Side-chain swaps in a minibinder against the 3-isopropylmalate dehydratase small subunit

The binder covers a mostly helical surface on the small subunit of 3-isopropylmalate dehydratase from Thermoprotei. Much of this surface is hydrophobic, made of isoleucines, a leucine, an alanine, a phenylalanine and a tryptophan, with arginine, lysine and asparagine side chains offering polar partners. The binder is a 65-residue miniprotein with three helices.

Target sequence: MLVEGNIHIVGDNVDTDVIIPGRYLSLTDPKEIAKHVFEGVEPEFIKRVKAGDIIVAGRNFGSGSSREHAVIGLKALGISAIVAKSFARIFYRNAINVGLPIFISPQLVEFLEKMEIKGVGSFIRSTDLKIRIYAESGEIEFLDKKFRSTVLPPFIQDIIASGGIIEWAKKRLII

Starting binder sequence: LSRKEWEKIKAETEDRLFDLVDEGAPDKELEIAYVKLLRAIEALYPENEELQRLFRAAVEFLDAQ

The two are predicted to dock like this:
Amino acid sequence: MLVEGNIHIVGDNVDTDVIIPGRYLSLTDPKEIAKHVFEGVEPEFIKRVKAGDIIVAGRNFGSGSSREHAVIGLKALGISAIVAKSFARIFYRNAINVGLPIFISPQLVEFLEKMEIKGVGSFIRSTDLKIRIYAESGEIEFLDKKFRSTVLPPFIQDIIASGGIIEWAKKRLII
Amino acid sequence: LSRKEWEKIKAETEDRLFDLVDEGAPDKELEIAYVKLLRAIEALYPENEELQRLFRAAVEFLDAQ
Repeated sequence: MLVEGNIHIVGDNVDTDVIIPGRYLSLTDPKEIAKHVFEGVEPEFIKRVKAGDIIVAGRNFGSGSSREHAVIGLKALGISAIVAKSFARIFYRNAINVGLPIFISPQLVEFLEKMEIKGVGSFIRSTDLKIRIYAESGEIEFLDKKFRSTVLPPFIQDIIASGGIIEWAKKRLII
Repeated sequence: LSRKEWEKIKAETEDRLFDLVDEGAPDKELEIAYVKLLRAIEALYPENEELQRLFRAAVEFLDAQ
């Protein structure tokens, strides 16, 4: 599985209430949830995202609430993957079950931090820079440089590629 | 079973699944654990017809193992 897109850069300890404010947890339609991604800190972000774009984050991305709305909203907005230094445990599990690709690569994130990349926005900075992620090998390509990411077990990659646990079940268990 | 009992089963099943991931379990063991998690998720929505079809399919899958 190859993932490629423009990167949006955010810092450490981004919690799920920052990603999707708690007042929207009654929403069930992914498209409606997506309209509120980062609403409290960067309301223009949703207008800048193109399908396939990638979030690059620091440590502990997705901390706080265990609700899957943050993952659902990001996926429905068109985010194709998240690369981080680390993820909160429950967010990590929710991303797999919802079918949003996630990668841990402290080396890439640290490299991007040292570049002091400028972009549009303040809390999350949108750029025209691209990365390529080869999920099966754990290789990330950026500006002719190569970085390593985590490689999930093949079965877990199949869950994600199917679009999450429900979509995987429809294909595997029901014709 | 009650909703509270199924929620406990779901939590325990999910914890076991990710322990197996951390232990490097074979894909077949991961598949079985995921279908057990799926069964618990689906049991929490008894009024949803699509999820109840998937619940029955999950039971049949596990019975065949």

All the structures and changes in binding described here are computational predictions, with no measurement behind them.

At the start, binder helix 1 lies against target Arg93, Ile96 and Asn97 and extends toward Pro153 and Ile156. Helix 2 runs along the target's hydrophobic stretch from Phe155 to Ala169, and helix 3 covers target Ile166, Ala169, Lys170, Leu173 and Ile174. Each mutant is made from, and compared with, the working design, meaning the best sequence up to that point.

1. Alanine in place of Leu38, in binder helix 2, ranks far lower than the starting design. The leucine rests on target Ile165 and Ala169, and with alanine the binder can no longer be placed reliably on the target. Removing three carbons probably leaves a hydrophobic gap that nothing else in this sequence makes up for.

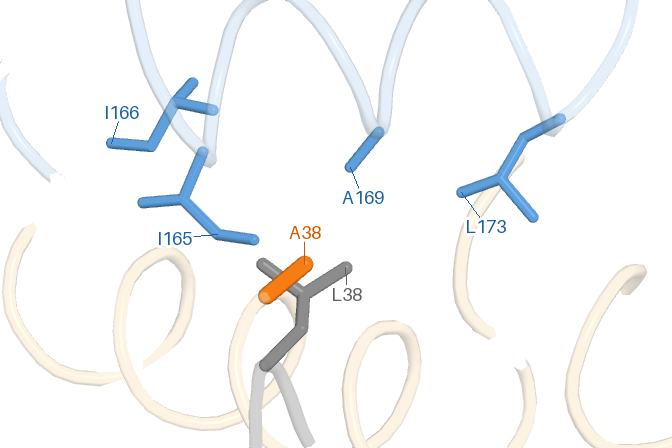
Alanine in place of binder Leu38 near target Ile165, Ile166, Ala169 and Leu173, with the old side chain gray, the new one orange and the target's residues blue. The close-ups each come from a single predicted structure, whose polar contacts are dashed; some don't hold up in repeat predictions, and the text doesn't count them.

2. Arginine in place of Leu51, in binder helix 3, is predicted to destabilize the complex severely. Leu51 sits against target Ile166, and the mutant has no dependable bound structure. A likely reason is that a charged group gives up water to approach an isoleucine and gets no hydrogen bonds in return.

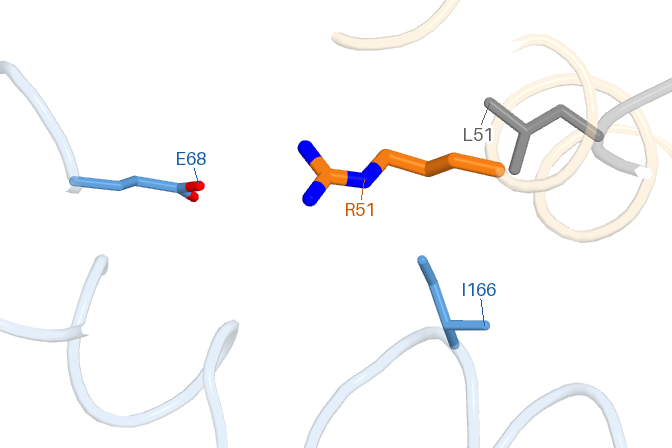
Arginine in place of binder Leu51, with target Glu68 and Ile166.

3. With asparagine in place of Asp27, in binder helix 2, the design is far inferior by the score. The aspartate lies against target Phe155, and the mutant's position on the target is uncertain. Since the swap preserves size and removes a negative charge, the charge may matter, although Asp27 has no salt bridge to the target that would explain this.

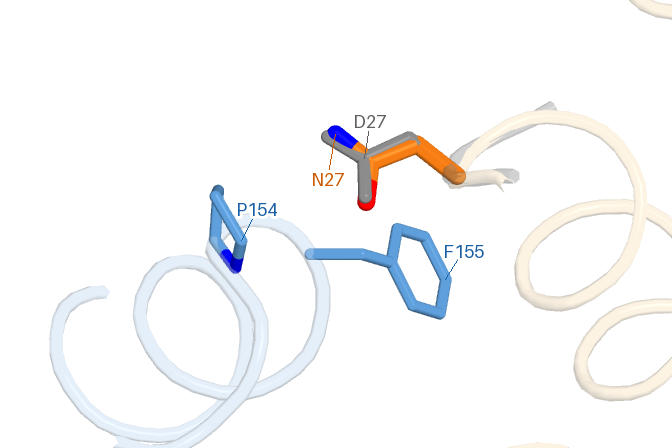
Asparagine in place of binder Asp27, beside target Pro154 and Phe155.

4. Arginine in place of Phe61, late in binder helix 3, is expected to hurt binding badly. The phenyl ring covers target Leu173, whereas the arginine mutant yields no trustworthy arrangement of the two chains. A flexible, charged side chain is presumably a poor substitute for a flat nonpolar face against leucine.

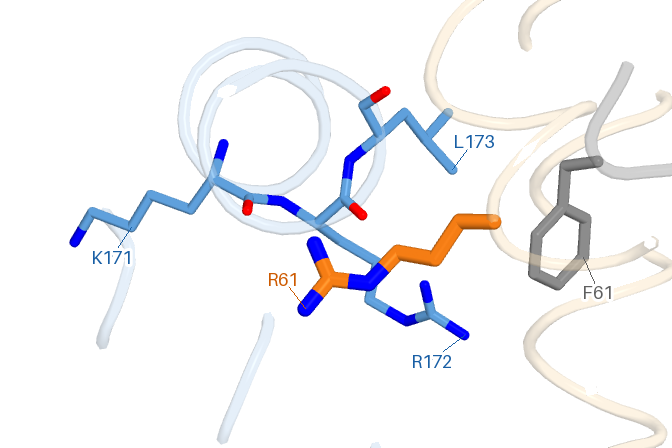
Arginine in place of binder Phe61, overlaid on the earlier design's pose, with target Lys171, Arg172 and Leu173.

5. Glycine in place of binder Phe61 also ranks far lower. No side chain remains to meet target Leu173, and again the complex cannot be modelled with confidence. An added charge is therefore not needed for a large loss here, though glycine may also loosen the helix, so the missing ring need not be the only cause.

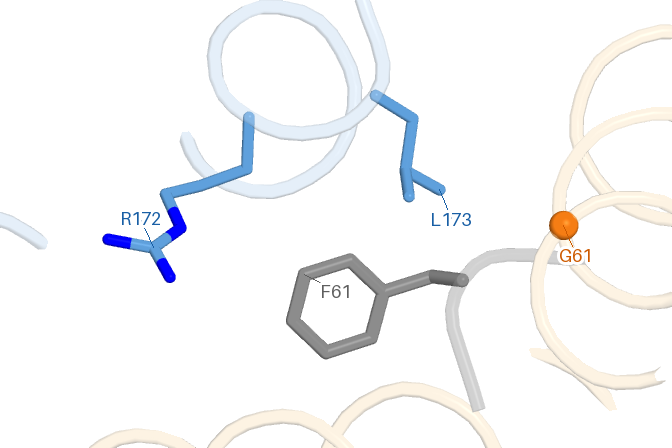
Glycine in place of binder Phe61, with target Arg172 and Leu173.

6. Methionine in place of Leu30, in binder helix 2, is predicted to impair binding. Leucine touches both target Pro153 and Phe155, while methionine keeps only Phe155, and binder Asp27 loses its own contact with that ring. Both side chains are hydrophobic, which suggests that the branched shape of leucine fits this corner better. The starting sequence remains the working design.

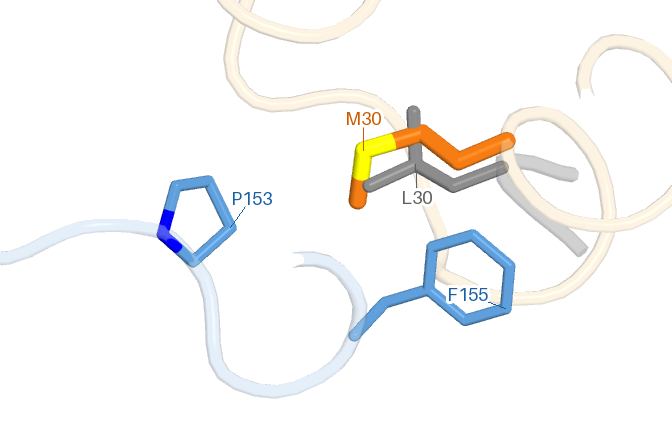
Methionine in place of binder Leu30, next to target Pro153 and Phe155.

7. Phenylalanine in place of Glu42, in binder helix 2, ranks higher, and this mutant becomes the working design. The glutamate has no lasting contact with the target, but the ring settles on target Ala169, whose small side chain leaves room for a large partner. Binder Leu38 exchanges Ala169 for target Trp168, and binder Asp19 gains a salt bridge to target Arg89. The added hydrophobic cover is the most direct explanation, though these other shifts may contribute.

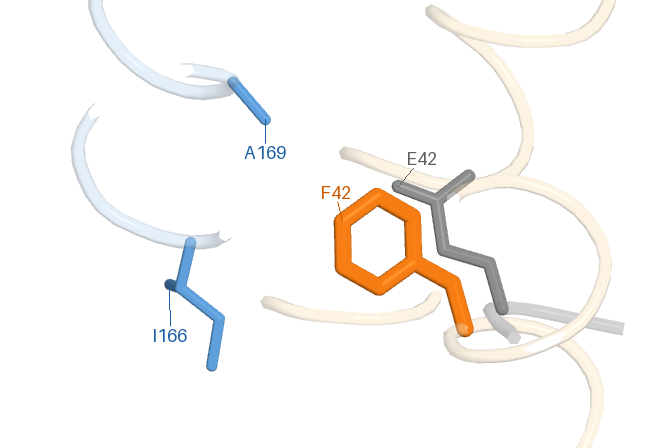
Phenylalanine in place of binder Glu42, with target Ile166 and Ala169.

8. Leucine in place of the binder's new Phe42 ranks about the same. It only grazes target Ile166, while binder Leu38 returns from target Trp168 to Ala169 and binder Val35 loses touch with target Leu173. The two packing arrangements appear roughly equivalent, so position 42 may need hydrophobic character more than an aromatic ring. The working design keeps Phe42.

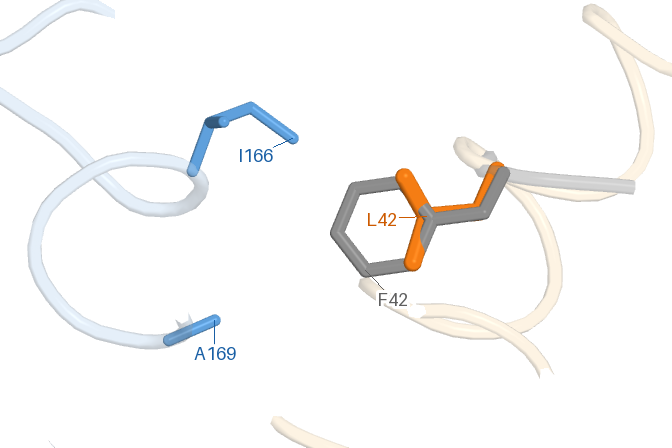
Leucine in place of binder Phe42, with target Ile166 and Ala169.

9. Aspartate in place of binder Phe61 is predicted to destabilize the complex greatly. The ring that lies on target Leu173 is gone, and no reliable binding geometry emerges. With both charges and glycine faring poorly here, the common factor seems to be the loss of nonpolar cover for that leucine.

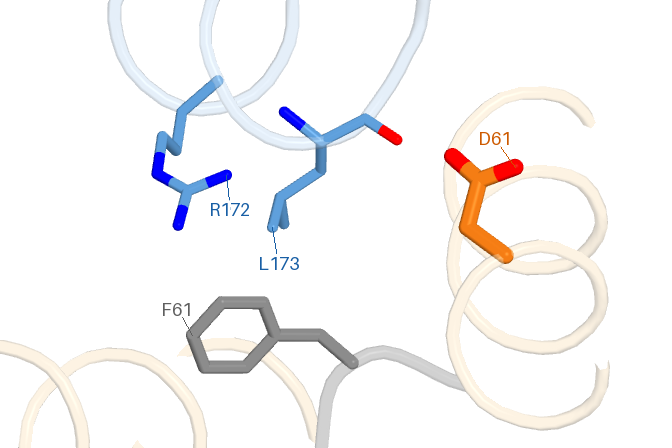
Aspartate in place of binder Phe61, overlaid on the earlier design's pose, with target Arg172 and Leu173.

10. The mutant with phenylalanine in place of binder Asp27 ranks far below the working design. The new ring still meets target Phe155, and binder Tyr34 trades target Ile156 for Trp168. These modest changes do not account for so large a drop. As with asparagine, however, the negative charge is lost, and pairing two aromatic rings evidently does not compensate.

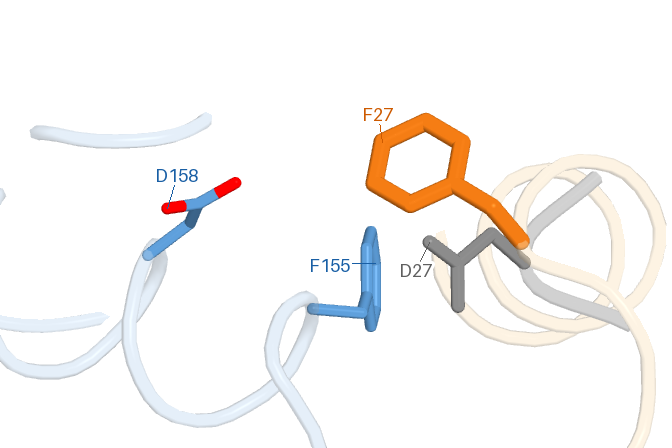
Phenylalanine in place of binder Asp27, near target Phe155 and Asp158.

11. Tyrosine in place of Ile9 in binder helix 1, together with glutamate in place of Arg53 in helix 3, is expected to hurt. Position 9 has no persistent target contact before or after, while Glu53 reaches target Ile174, which the arginine does not hold. That extra contact does not explain the loss, and the effects of the two swaps cannot be separated. Neither is carried forward.

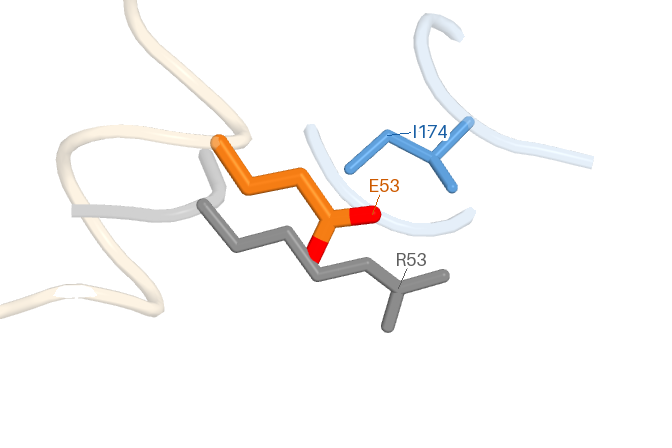
Glutamate in place of binder Arg53, beside target Ile174.

12. Methionine in place of binder Arg53, as a single swap, leaves predicted binding essentially unchanged. It too reaches target Ile174, and is chemically a better match for it than glutamate. Touching this loop residue from position 53 seems to be worth little, and the working design retains Arg53.

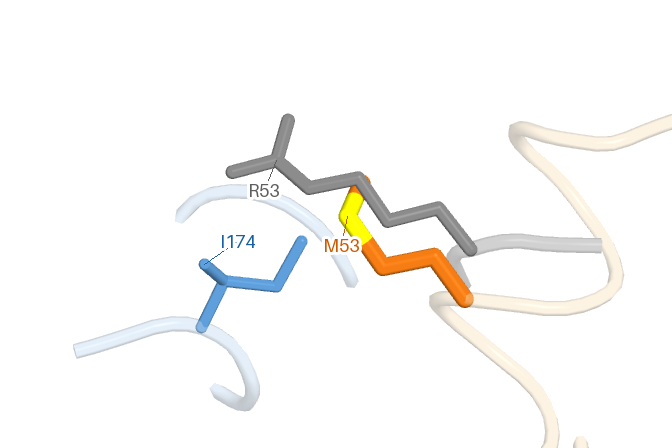
Methionine in place of binder Arg53, beside target Ile174.

13. Tryptophan in place of binder Phe61 is inferior by the score. The indole maintains the contact with target Leu173, although binder Tyr34 loses target Ile156. The penalty is milder than for arginine, glycine or aspartate, consistent with a site that wants a nonpolar face but accommodates the smaller ring more easily. Phe61 stays.

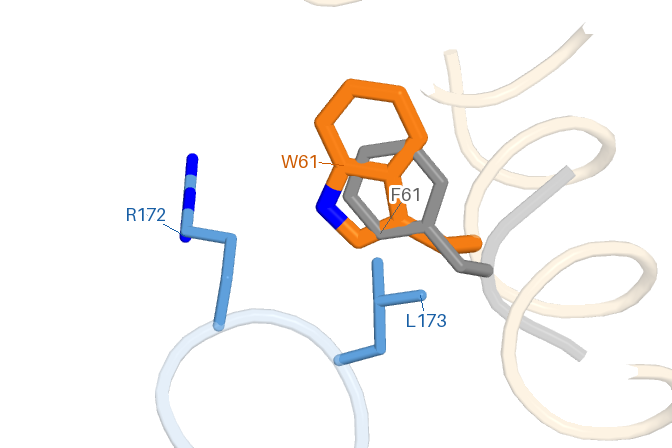
Tryptophan in place of binder Phe61, with target Arg172 and Leu173.

14. Serine in place of Glu14 in binder helix 1, combined with alanine in place of Leu38 in helix 2, is predicted to improve binding, and both enter the working design. Glu14 leans on target Arg93, which serine only brushes. Ala38 keeps target Ile165 but gives up Trp168, and binder Tyr34 picks up that tryptophan while releasing target Ile156. The same alanine ranks far lower in mutant 1, so its surroundings matter. Phe42, absent then, may now supply enough bulk near target Ala169 to make the leucine dispensable. The gain could also come from Ser14, and neither swap is tested alone in this background.

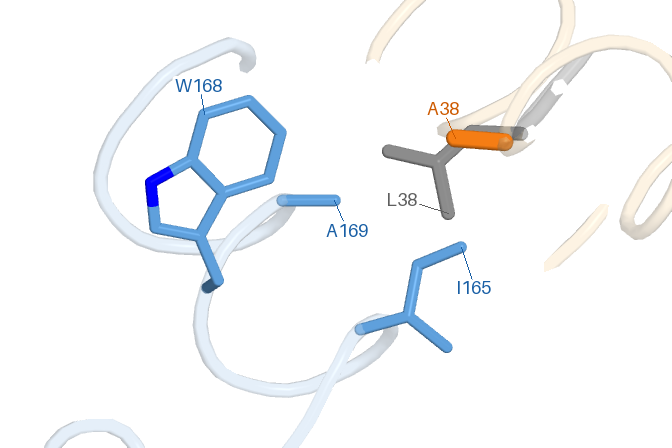
Alanine in place of binder Leu38, with target Ile165, Trp168 and Ala169.

15. Glutamate in place of binder Asp27 is superior by the score and is carried forward. By this stage the aspartate makes only glancing contact with target Pro154 and Phe155. Glutamate, one methylene longer, rests properly against Phe155, despite coming near the like charge of target Asp158. Taken with the asparagine and phenylalanine mutants, this suggests that the position favors an acid and benefits from extra reach. The charge might serve the binder itself, since acidic residues often stabilize the beginning of a helix.

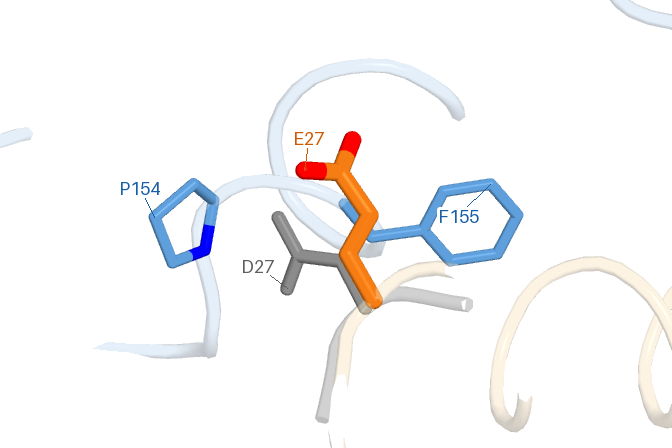
Glutamate in place of binder Asp27, next to target Pro154 and Phe155.

16. Phenylalanine in place of Leu17, in binder helix 1, is predicted to stabilize the complex and joins the working design. The leucine has no consistent contact with the target, whereas the ring reaches target Phe155, Ile156 and Ile159 at once. Filling out this hydrophobic cluster is probably the main benefit. Electrostatics may help as well, because binder Lys10 gains a salt bridge to target Glu68 and binder Glu27 is no longer close to target Asp158.

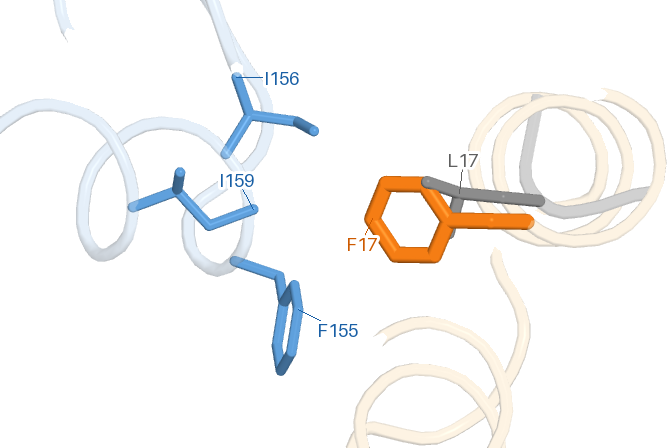
Phenylalanine in place of binder Leu17, with target Phe155, Ile156 and Ile159.

17. Phenylalanine in place of binder Leu30, along with valine in place of binder Leu51, ranks far lower. The two leucines contact target Phe155 and Ile166, respectively, and the double mutant has no well-defined position on the target. The ring could crowd one site and the shorter valine could underfill the other, but this mutant alone cannot apportion the loss.

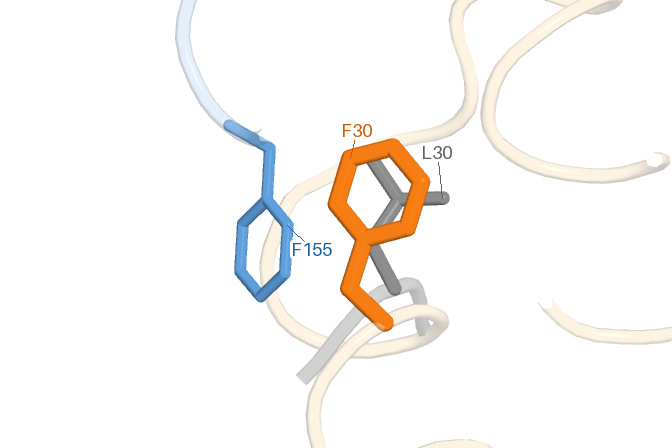
Phenylalanine in place of binder Leu30, overlaid on the earlier design's pose, with target Phe155.

18. On its own, phenylalanine in place of binder Leu30 is predicted to impair binding severely. It still touches target Phe155, but binder Phe17 loses target Ile159, perhaps because the two binder rings compete for room. This swap is enough to produce a large loss without Val51, whose own effect remains unknown. The working design keeps Leu30.

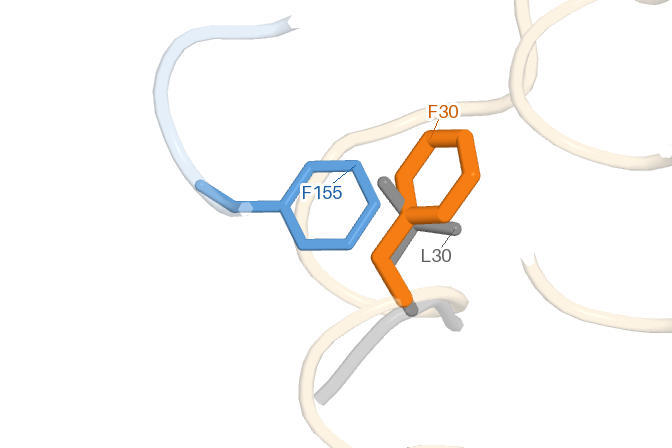
Phenylalanine in place of binder Leu30, beside target Phe155.

The best design overall is mutant 16, which differs from the start by Ser14, Phe17, Glu27, Ala38 and Phe42. It ranks far higher than the starting design, and its interface is modelled with confidence.

Final binder sequence: LSRKEWEKIKAETSDRFFDLVDEGAPEKELEIAYVKLARAIFALYPENEELQRLFRAAVEFLDAQ

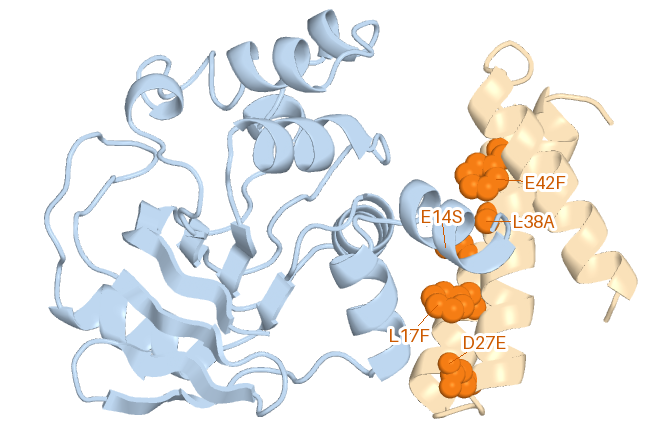
The whole final complex, with the target pale blue, the binder pale orange and the side chains that differ from the start as orange spheres.

Against this target, the predictions favor well-fitted hydrophobic cover over two neighboring patches. The first, target Phe155, Ile156 and Ile159, is met by binder Phe17, Val21, Leu30 and Tyr34, with Glu27 and Glu31 also lying against Phe155. Of the residues tried, the preferred ones are phenylalanine at 17, leucine at 30 and an acid at 27, with glutamate ahead of aspartate. The second patch, from target Ile165 to Ile174, is met chiefly by binder Tyr34, Val35, Ala38, Phe42, Leu51, Leu54, Ala57 and Phe61. Here the predictions favor phenylalanine or leucine at 42, leucine at 51 and phenylalanine at 61. Alanine at 38 fares well only in the company of Phe42 and Ser14.

Around these patches, the modelled complex has salt bridges from binder Lys10, Asp15, Glu31 and Glu50 to target Glu68, Arg93, Arg172 and Lys170, respectively. Binder Tyr34 hydrogen bonds to target Asn97, and binder Phe18 rests on target Arg93 and Ile96. None of these binder positions is varied, so their individual worth is untested.

The predictions argue against arginine at binder position 51, against a charge, glycine or tryptophan at 61, against removing the acid at 27, and against methionine or phenylalanine at 30. Added hydrophobic bulk is favored where it reaches the main patches from a position that previously makes no stable contact, as at 17 and 42, and disfavored where it replaces a side chain that already fits.